Engineer: The target is a DUF3572 domain-containing protein from Alphaproteobacteria.

Target sequence: MTRSVETPPGGAAHGLAIQGLSFIAEDMDRLGQFLALSGFGPAELRARAGDPAFLGGVLDFLLSDEALVVAFADWAAVDPASVLALRQKLPGGSIE

Starting nanobody, numbered sequentially: EVQLVESGGGLVQAGGSLRLSCVASGITIRNNAMAWYRQPPGNERDWVATIIGGWTDYADSVKGRFTVSRDNAKNTLYLQMNSLEPEDTATYYCWDFNYEIWGQGTLVTVSS

This is the structural model for those sequences.
């Protein structure tokens, strides 16, 4: 019996956000837009990849554009609604 | 079980090359953010290289000499180390940001 992929120790939101960062970093134009909007230089990627607040910002960037979040969800094989739901598990989530 | 296993370390003369491997089992590393660290004898673990999607970055001390890459078909992360120097002597570890796990390490010794 093949074992299912386990939830990462940091939780499903952490894992999804790391995948979000990887998705962004596959396209240098998209990465550039993310860095410009967030005010970070490239060195911040390595320094902050484990930081929950930074990871929340990754999902916020994806959620800011419907076409972008749908593309990410397809790439990650998740429901687009899950991205919004899991964003709320990271610091700075919307209160709605 | 989920684990990372490093290999490819050994004794090498200064100026030489080695390629380290980090094989993942129990997980796929295809989309994971990953890094290499090293711990010189008697010192703290130092960052070496990071790969996130298509983006890579390196510590200044190894830039131009080391290259991080991965082969998704083999579920393996690599570190190509060229122009090795005695100060590169360390135990090298891979790190997976998604699973927050370390490998067991592989020792690299660079003799002058």

Analyst: All the structures and effects on binding here come from a prediction model, not from laboratory measurement.

Engineer: The first round makes F97K and N98Y, both in CDR3. What happens?

Analyst: The pair is less likely to bind, by the model. F97 rests against target A49 and hydrogen-bonds to target H14 through its backbone, while N98 lies against target I18. The variant cannot be placed with confidence. Charge at 97 or bulk at 98 might disturb this largely nonpolar patch, but the two effects cannot be separated.

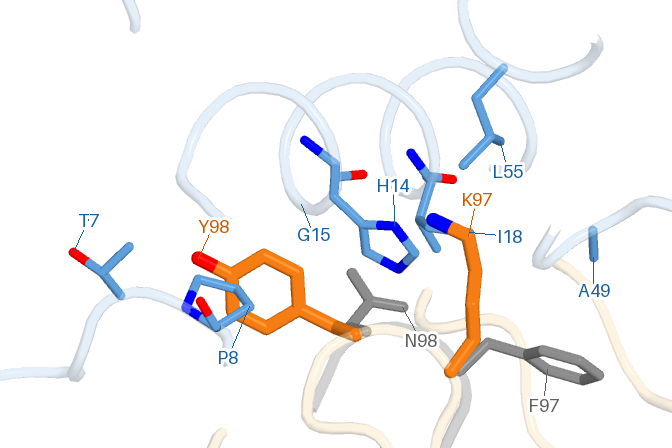
F97K and N98Y laid onto the earlier pose near target H14, I18 and A49, with old side chains gray, new ones orange and target residues blue. Dashes in these pictures mark polar contacts in a single prediction; the text follows the consensus of the predictions, so the two can differ.

Engineer: What about F97N alone?

Analyst: Predicted affinity is lower, and no reliable pose emerges. A small polar amide is probably a poor substitute for the ring covering the methyl group of target A49. The starting sequence remains the working design.

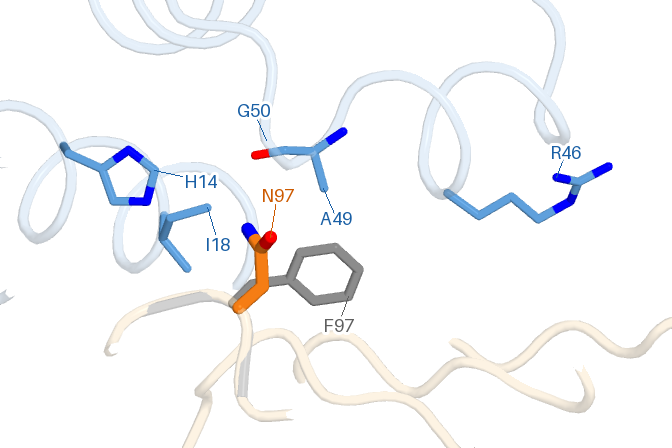
F97N laid onto the earlier pose, with target H14, I18 and A49.

Engineer: And G54R in CDR2, together with F97L?

Analyst: That outperforms in silico and becomes the working design. R54 retains glycine's backbone-to-backbone hydrogen bond with target A25 and adds contact with target E26, whose negative charge suits arginine. L97 gives up the bond to target H14 but still offers target A49 a hydrophobic partner. Binder E1 and Y99 also pick up contacts with target T2 and R3, respectively. Neither change can be credited on its own.

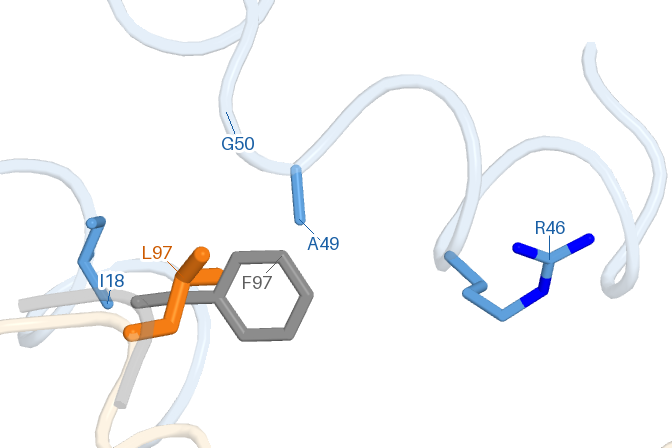
F97L beside target I18, R46, A49 and G50.

Engineer: What does E100S do, further along CDR3?

Analyst: It is expected to be a much weaker binder. E100 lies against target P9 and makes a backbone hydrogen bond to target R3, but with serine the model finds no convincing arrangement. Glutamate's reach or charge may help hold the target's N-terminal loop.

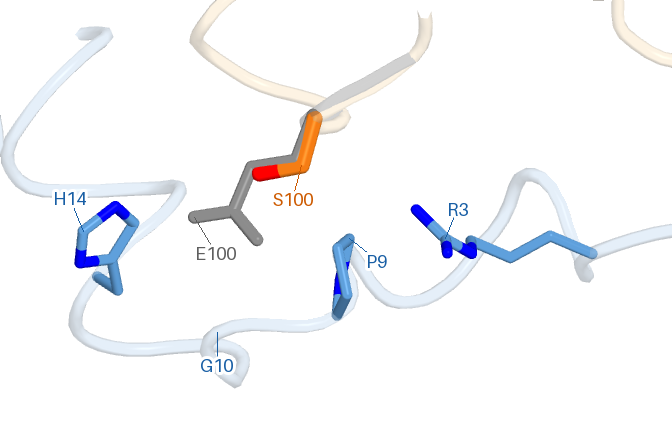
E100S laid onto the earlier pose, with target R3, P9 and H14.

Engineer: Suppose we combine G53L in CDR2 with L97Q.

Analyst: The combination is inferior by the score, with an uncertain pose. G53 only grazes target S22, A25 and E26, yet that need not mean there is room for leucine. Glutamine, meanwhile, puts a polar group where L97 meets target A49. Either could be responsible.

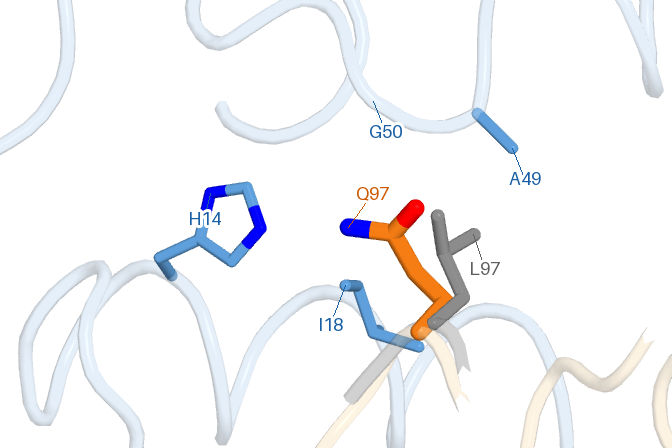
L97Q laid onto the earlier pose, with target H14, I18 and A49.

Engineer: How does N98M fare?

Analyst: Predicted affinity is essentially unchanged, so we keep asparagine. N98 leans on target I18, whereas the long, flexible methionine also reaches target P8, G15 and Q19. Elsewhere, binder E1 and V2 lose their contacts with target T2 and V5, and binder N32 loses a hydrogen bond to target Q19. The gains and losses may simply cancel.

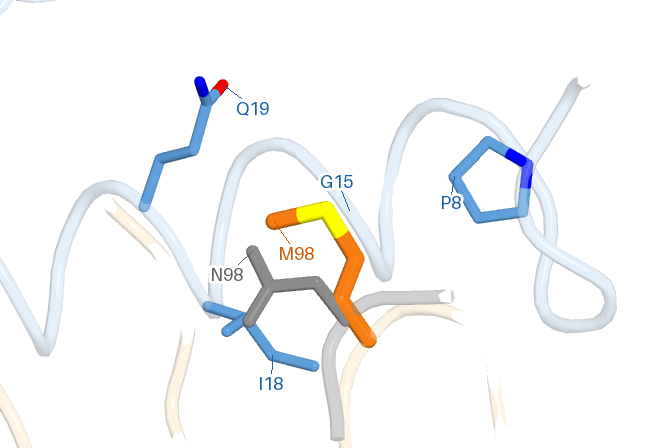
N98M among target P8, G15, I18 and Q19.

Engineer: And N98S at the same position?

Analyst: Serine is more likely to bind, by the model, and joins the working design. It merely brushes target P8, G15 and I18, less contact with I18 than asparagine makes. Binder W55 gains contact with target M28, while binder E1 loses target T2. Perhaps a smaller residue lets the rest of the interface settle, though the local contacts do not explain the gain.

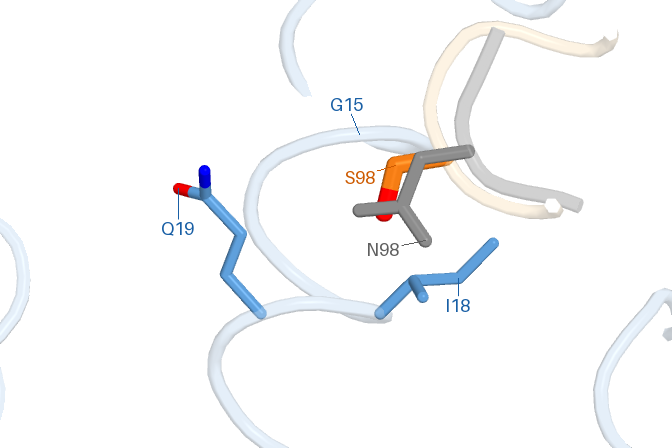
N98S beside target G15, I18 and Q19.

Engineer: What comes of reversing the charge with E100K?

Analyst: It underperforms badly in silico. E100 sits against target P9 in the working design, and the lysine variant has no dependable pose. Since both serine and lysine fall short, length alone seems insufficient, and the acidic group may matter.

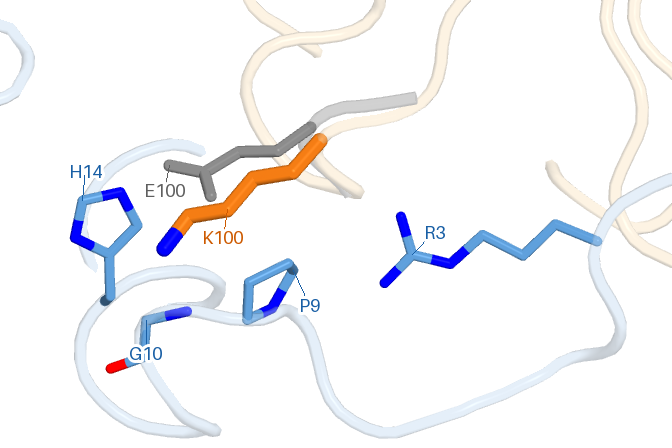
E100K laid onto the earlier pose, with target R3, P9 and H14.

Engineer: Next is D57M in CDR2 with Y99R in CDR3.

Analyst: This pair is far less likely to bind, by the model, and its placement is unresolved. D57 has only a glancing contact with target A43, while Y99 lies against target P8. Aromatic rings pair well with proline, which makes the loss of tyrosine a plausible cause, but D57M cannot be excluded.

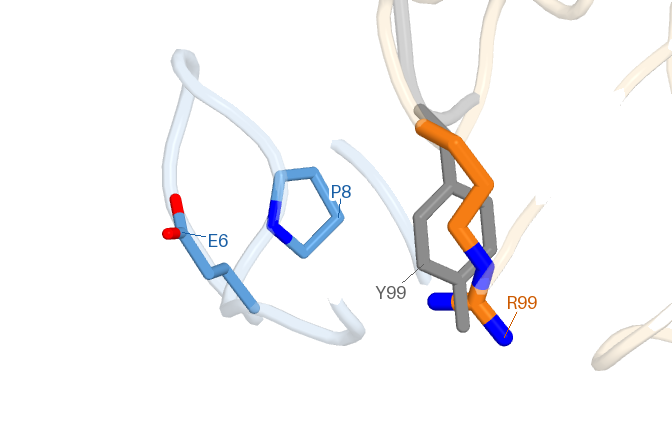
Y99R laid onto the earlier pose, with target E6 and P8.

Engineer: Moving to CDR1, what about N32Q?

Analyst: Predicted affinity drops sharply. N32 only skims target S22, and glutamine carries the same amide on an arm one carbon longer, yet the model can no longer settle on a complex. That suggests there is little room here, either against the target helix or within the binder's loop.

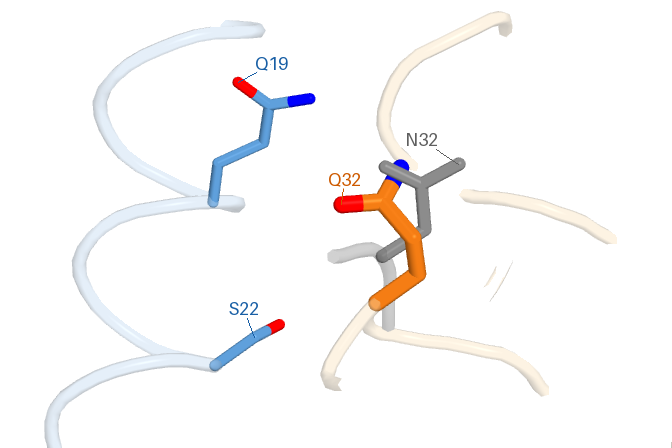
N32Q laid onto the earlier pose, with target Q19 and S22.

Engineer: And R30N, in the same loop?

Analyst: That is far inferior by the score, with no trustworthy pose. R30 lies along target W75 and hydrogen-bonds to its backbone. Arginine's long chain and flat, charged tip suit a tryptophan ring, and asparagine is probably too short to do both jobs.

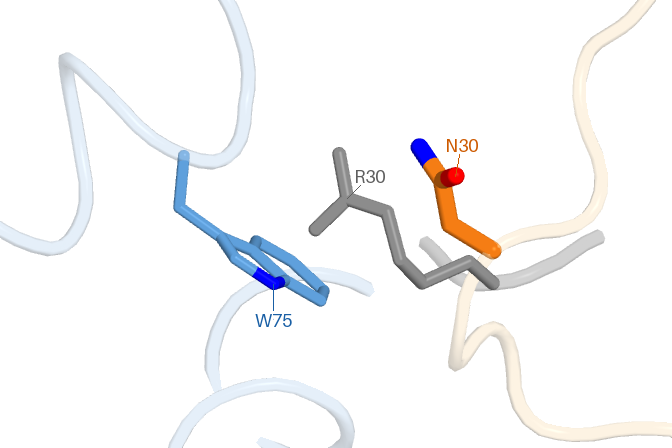
R30N laid onto the earlier pose, with target W75.

Engineer: What does N32S give?

Analyst: It is expected to be a stronger binder, so S32 enters the working design. Like asparagine, serine makes only faint contact with target S22, and no new interaction accounts for the gain. Still, serine ranks above asparagine and glutamine well below it, consistent with a site that prefers a small side chain.

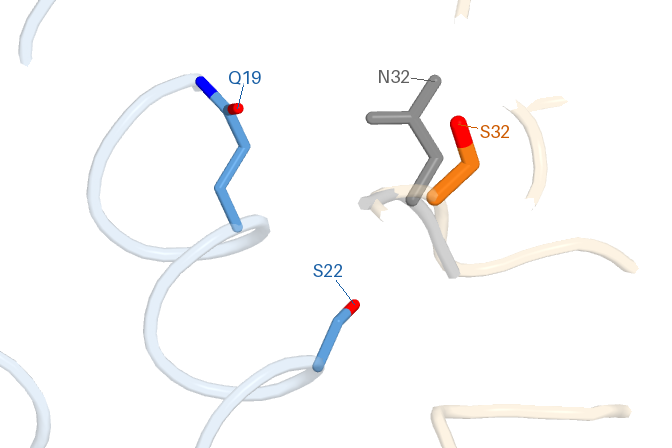
N32S beside target Q19 and S22.

Engineer: Back in CDR2, how about I52M?

Analyst: The variant is much less likely to bind, by the model. I52 nestles against target L21 and L45, and methionine yields no clear pose. Both side chains are hydrophobic, so shape is the likelier issue: compact, branched isoleucine may fit these leucines in a way a longer, floppier chain cannot.

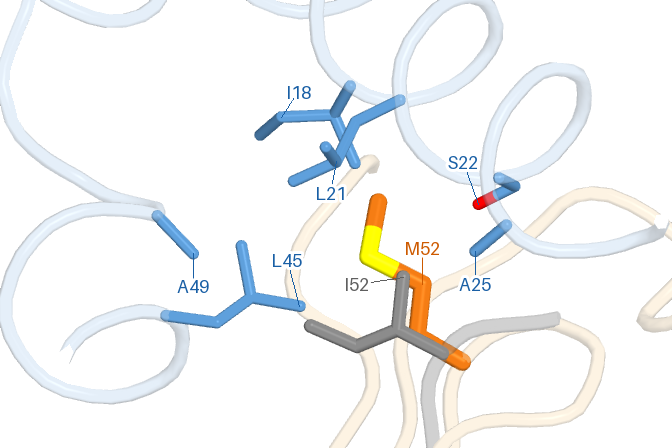
I52M laid onto the earlier pose, with target L21, A25 and L45.

Engineer: What happens with E100M?

Analyst: Predicted affinity is much lower. Methionine is close to glutamate in size and could in principle cover target P9 as E100 does, but the binding mode becomes uncertain. This again points to the carboxylate, although the listed contacts include no salt bridge at this position to explain it.

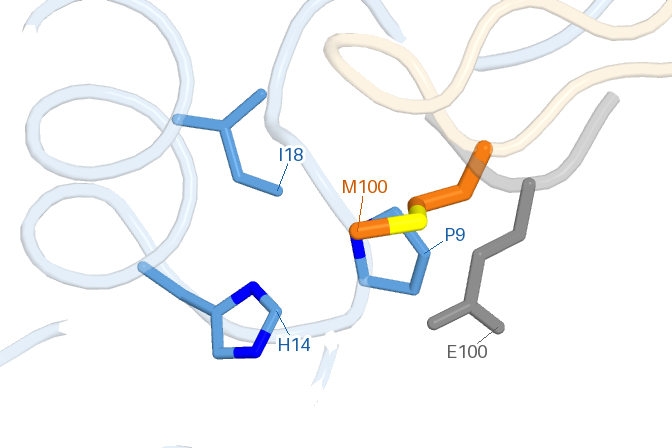
E100M laid onto the earlier pose, with target P9, H14 and I18.

Engineer: And W55Y, one aromatic for another in CDR2?

Analyst: It underperforms by a wide margin in silico. W55 spans target M28, L31, L45 and R46. Tyrosine keeps target L45, touches target P42 and hydrogen-bonds to its backbone, but loses the others. The backbone hydrogen bond to target S22 passes from binder N31 to S32, and binder Y99 loses target T7. The new polar contact apparently cannot replace tryptophan's broad hydrophobic surface.

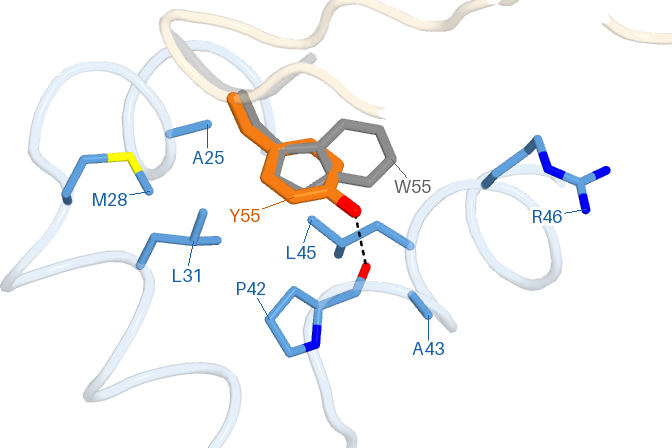
W55Y among target M28, L31, P42, L45 and R46.

Engineer: What about G53L paired with E100Y?

Analyst: The result is expected to be a far weaker binder, and the model cannot position it reliably. The changes replace the glycine near target S22, A25 and E26 and the glutamate on target P9. Every other replacement of E100 is predicted to be costly, so tyrosine could suffice to explain this. G53L never appears alone, which leaves its effect unknown.

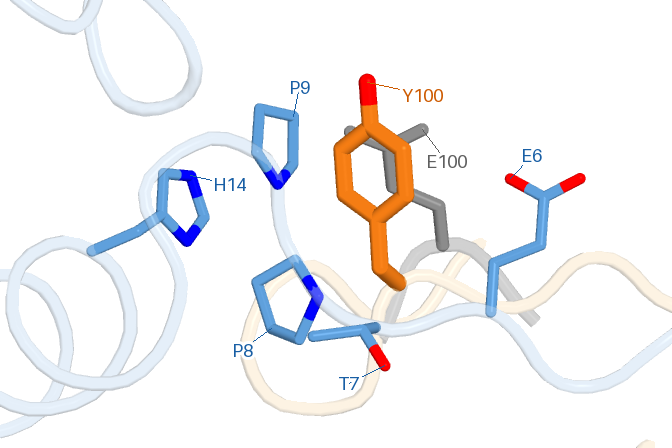
E100Y with target T7, P8, P9 and H14.

Engineer: How does L97Y compare?

Analyst: It is markedly inferior by the score. L97 fits against target I18 and A49. Tyrosine keeps A49 and makes the backbone hydrogen bond to target H14 seen with phenylalanine, but loses I18, and the binder shifts. Binder R30 no longer rests on target W75, R54 loses its hydrogen bond to the backbone of target E26, and W55 loses target R46. The larger, hydroxyl-bearing ring seems to push the other loops out of place.

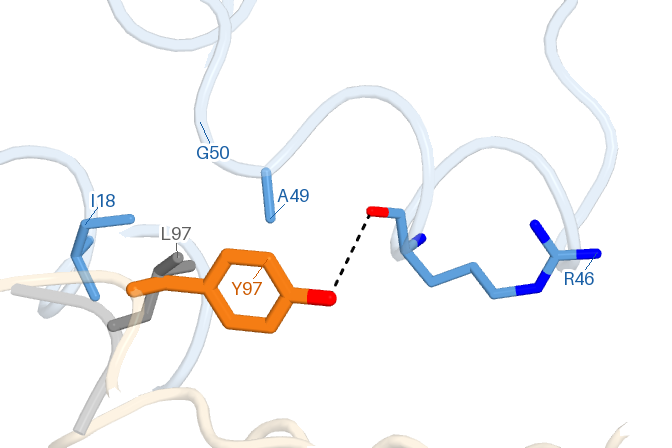
L97Y beside target I18, R46, A49 and G50.

Engineer: Which design comes out best overall?

Analyst: The one carrying N32S, G54R, F97L and N98S. Its predicted affinity is far higher than that of the starting nanobody, though the modelled interface is only moderately confident.

Its sequence is: EVQLVESGGGLVQAGGSLRLSCVASGITIRNSAMAWYRQPPGNERDWVATIIGRWTDYADSVKGRFTVSRDNAKNTLYLQMNSLEPEDTATYYCWDLSYEIWGQGTLVTVSS

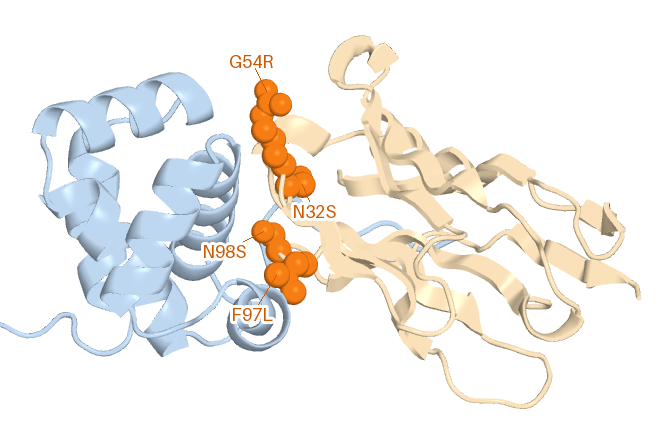
The final complex, with the target pale blue, the binder pale orange and the side chains that differ from the start as orange spheres.

Engineer: So what does this target want from a binder?

Analyst: The predictions favor well-fitted hydrophobic side chains on its helices: isoleucine at binder position 52 against target L21 and L45, tryptophan at 55 across target M28, L31, L45 and R46, and leucine at 97 on target I18 and A49. Framework residues W47 and T50 also meet target R46.

Around that core, they favor arginine at binder position 30 against target W75, with binder N31 touching target Q19 and W75 and bonding through its backbone to target S22. Binder R54 and framework R70 both form salt bridges with target E26, though R54's own benefit is never isolated. On the target's N-terminal loop, binder Y99 covers T7 and P8, and binder E100 lies on P9. At binder positions 32 and 98, small serine does best among the residues tried.

The predictions argue against replacing E100, lengthening residue 32, shortening R30, or putting polar side chains at 97. They also disfavor the seemingly conservative I52M and W55Y, which suggests that this surface needs the right shape as well as the right chemistry.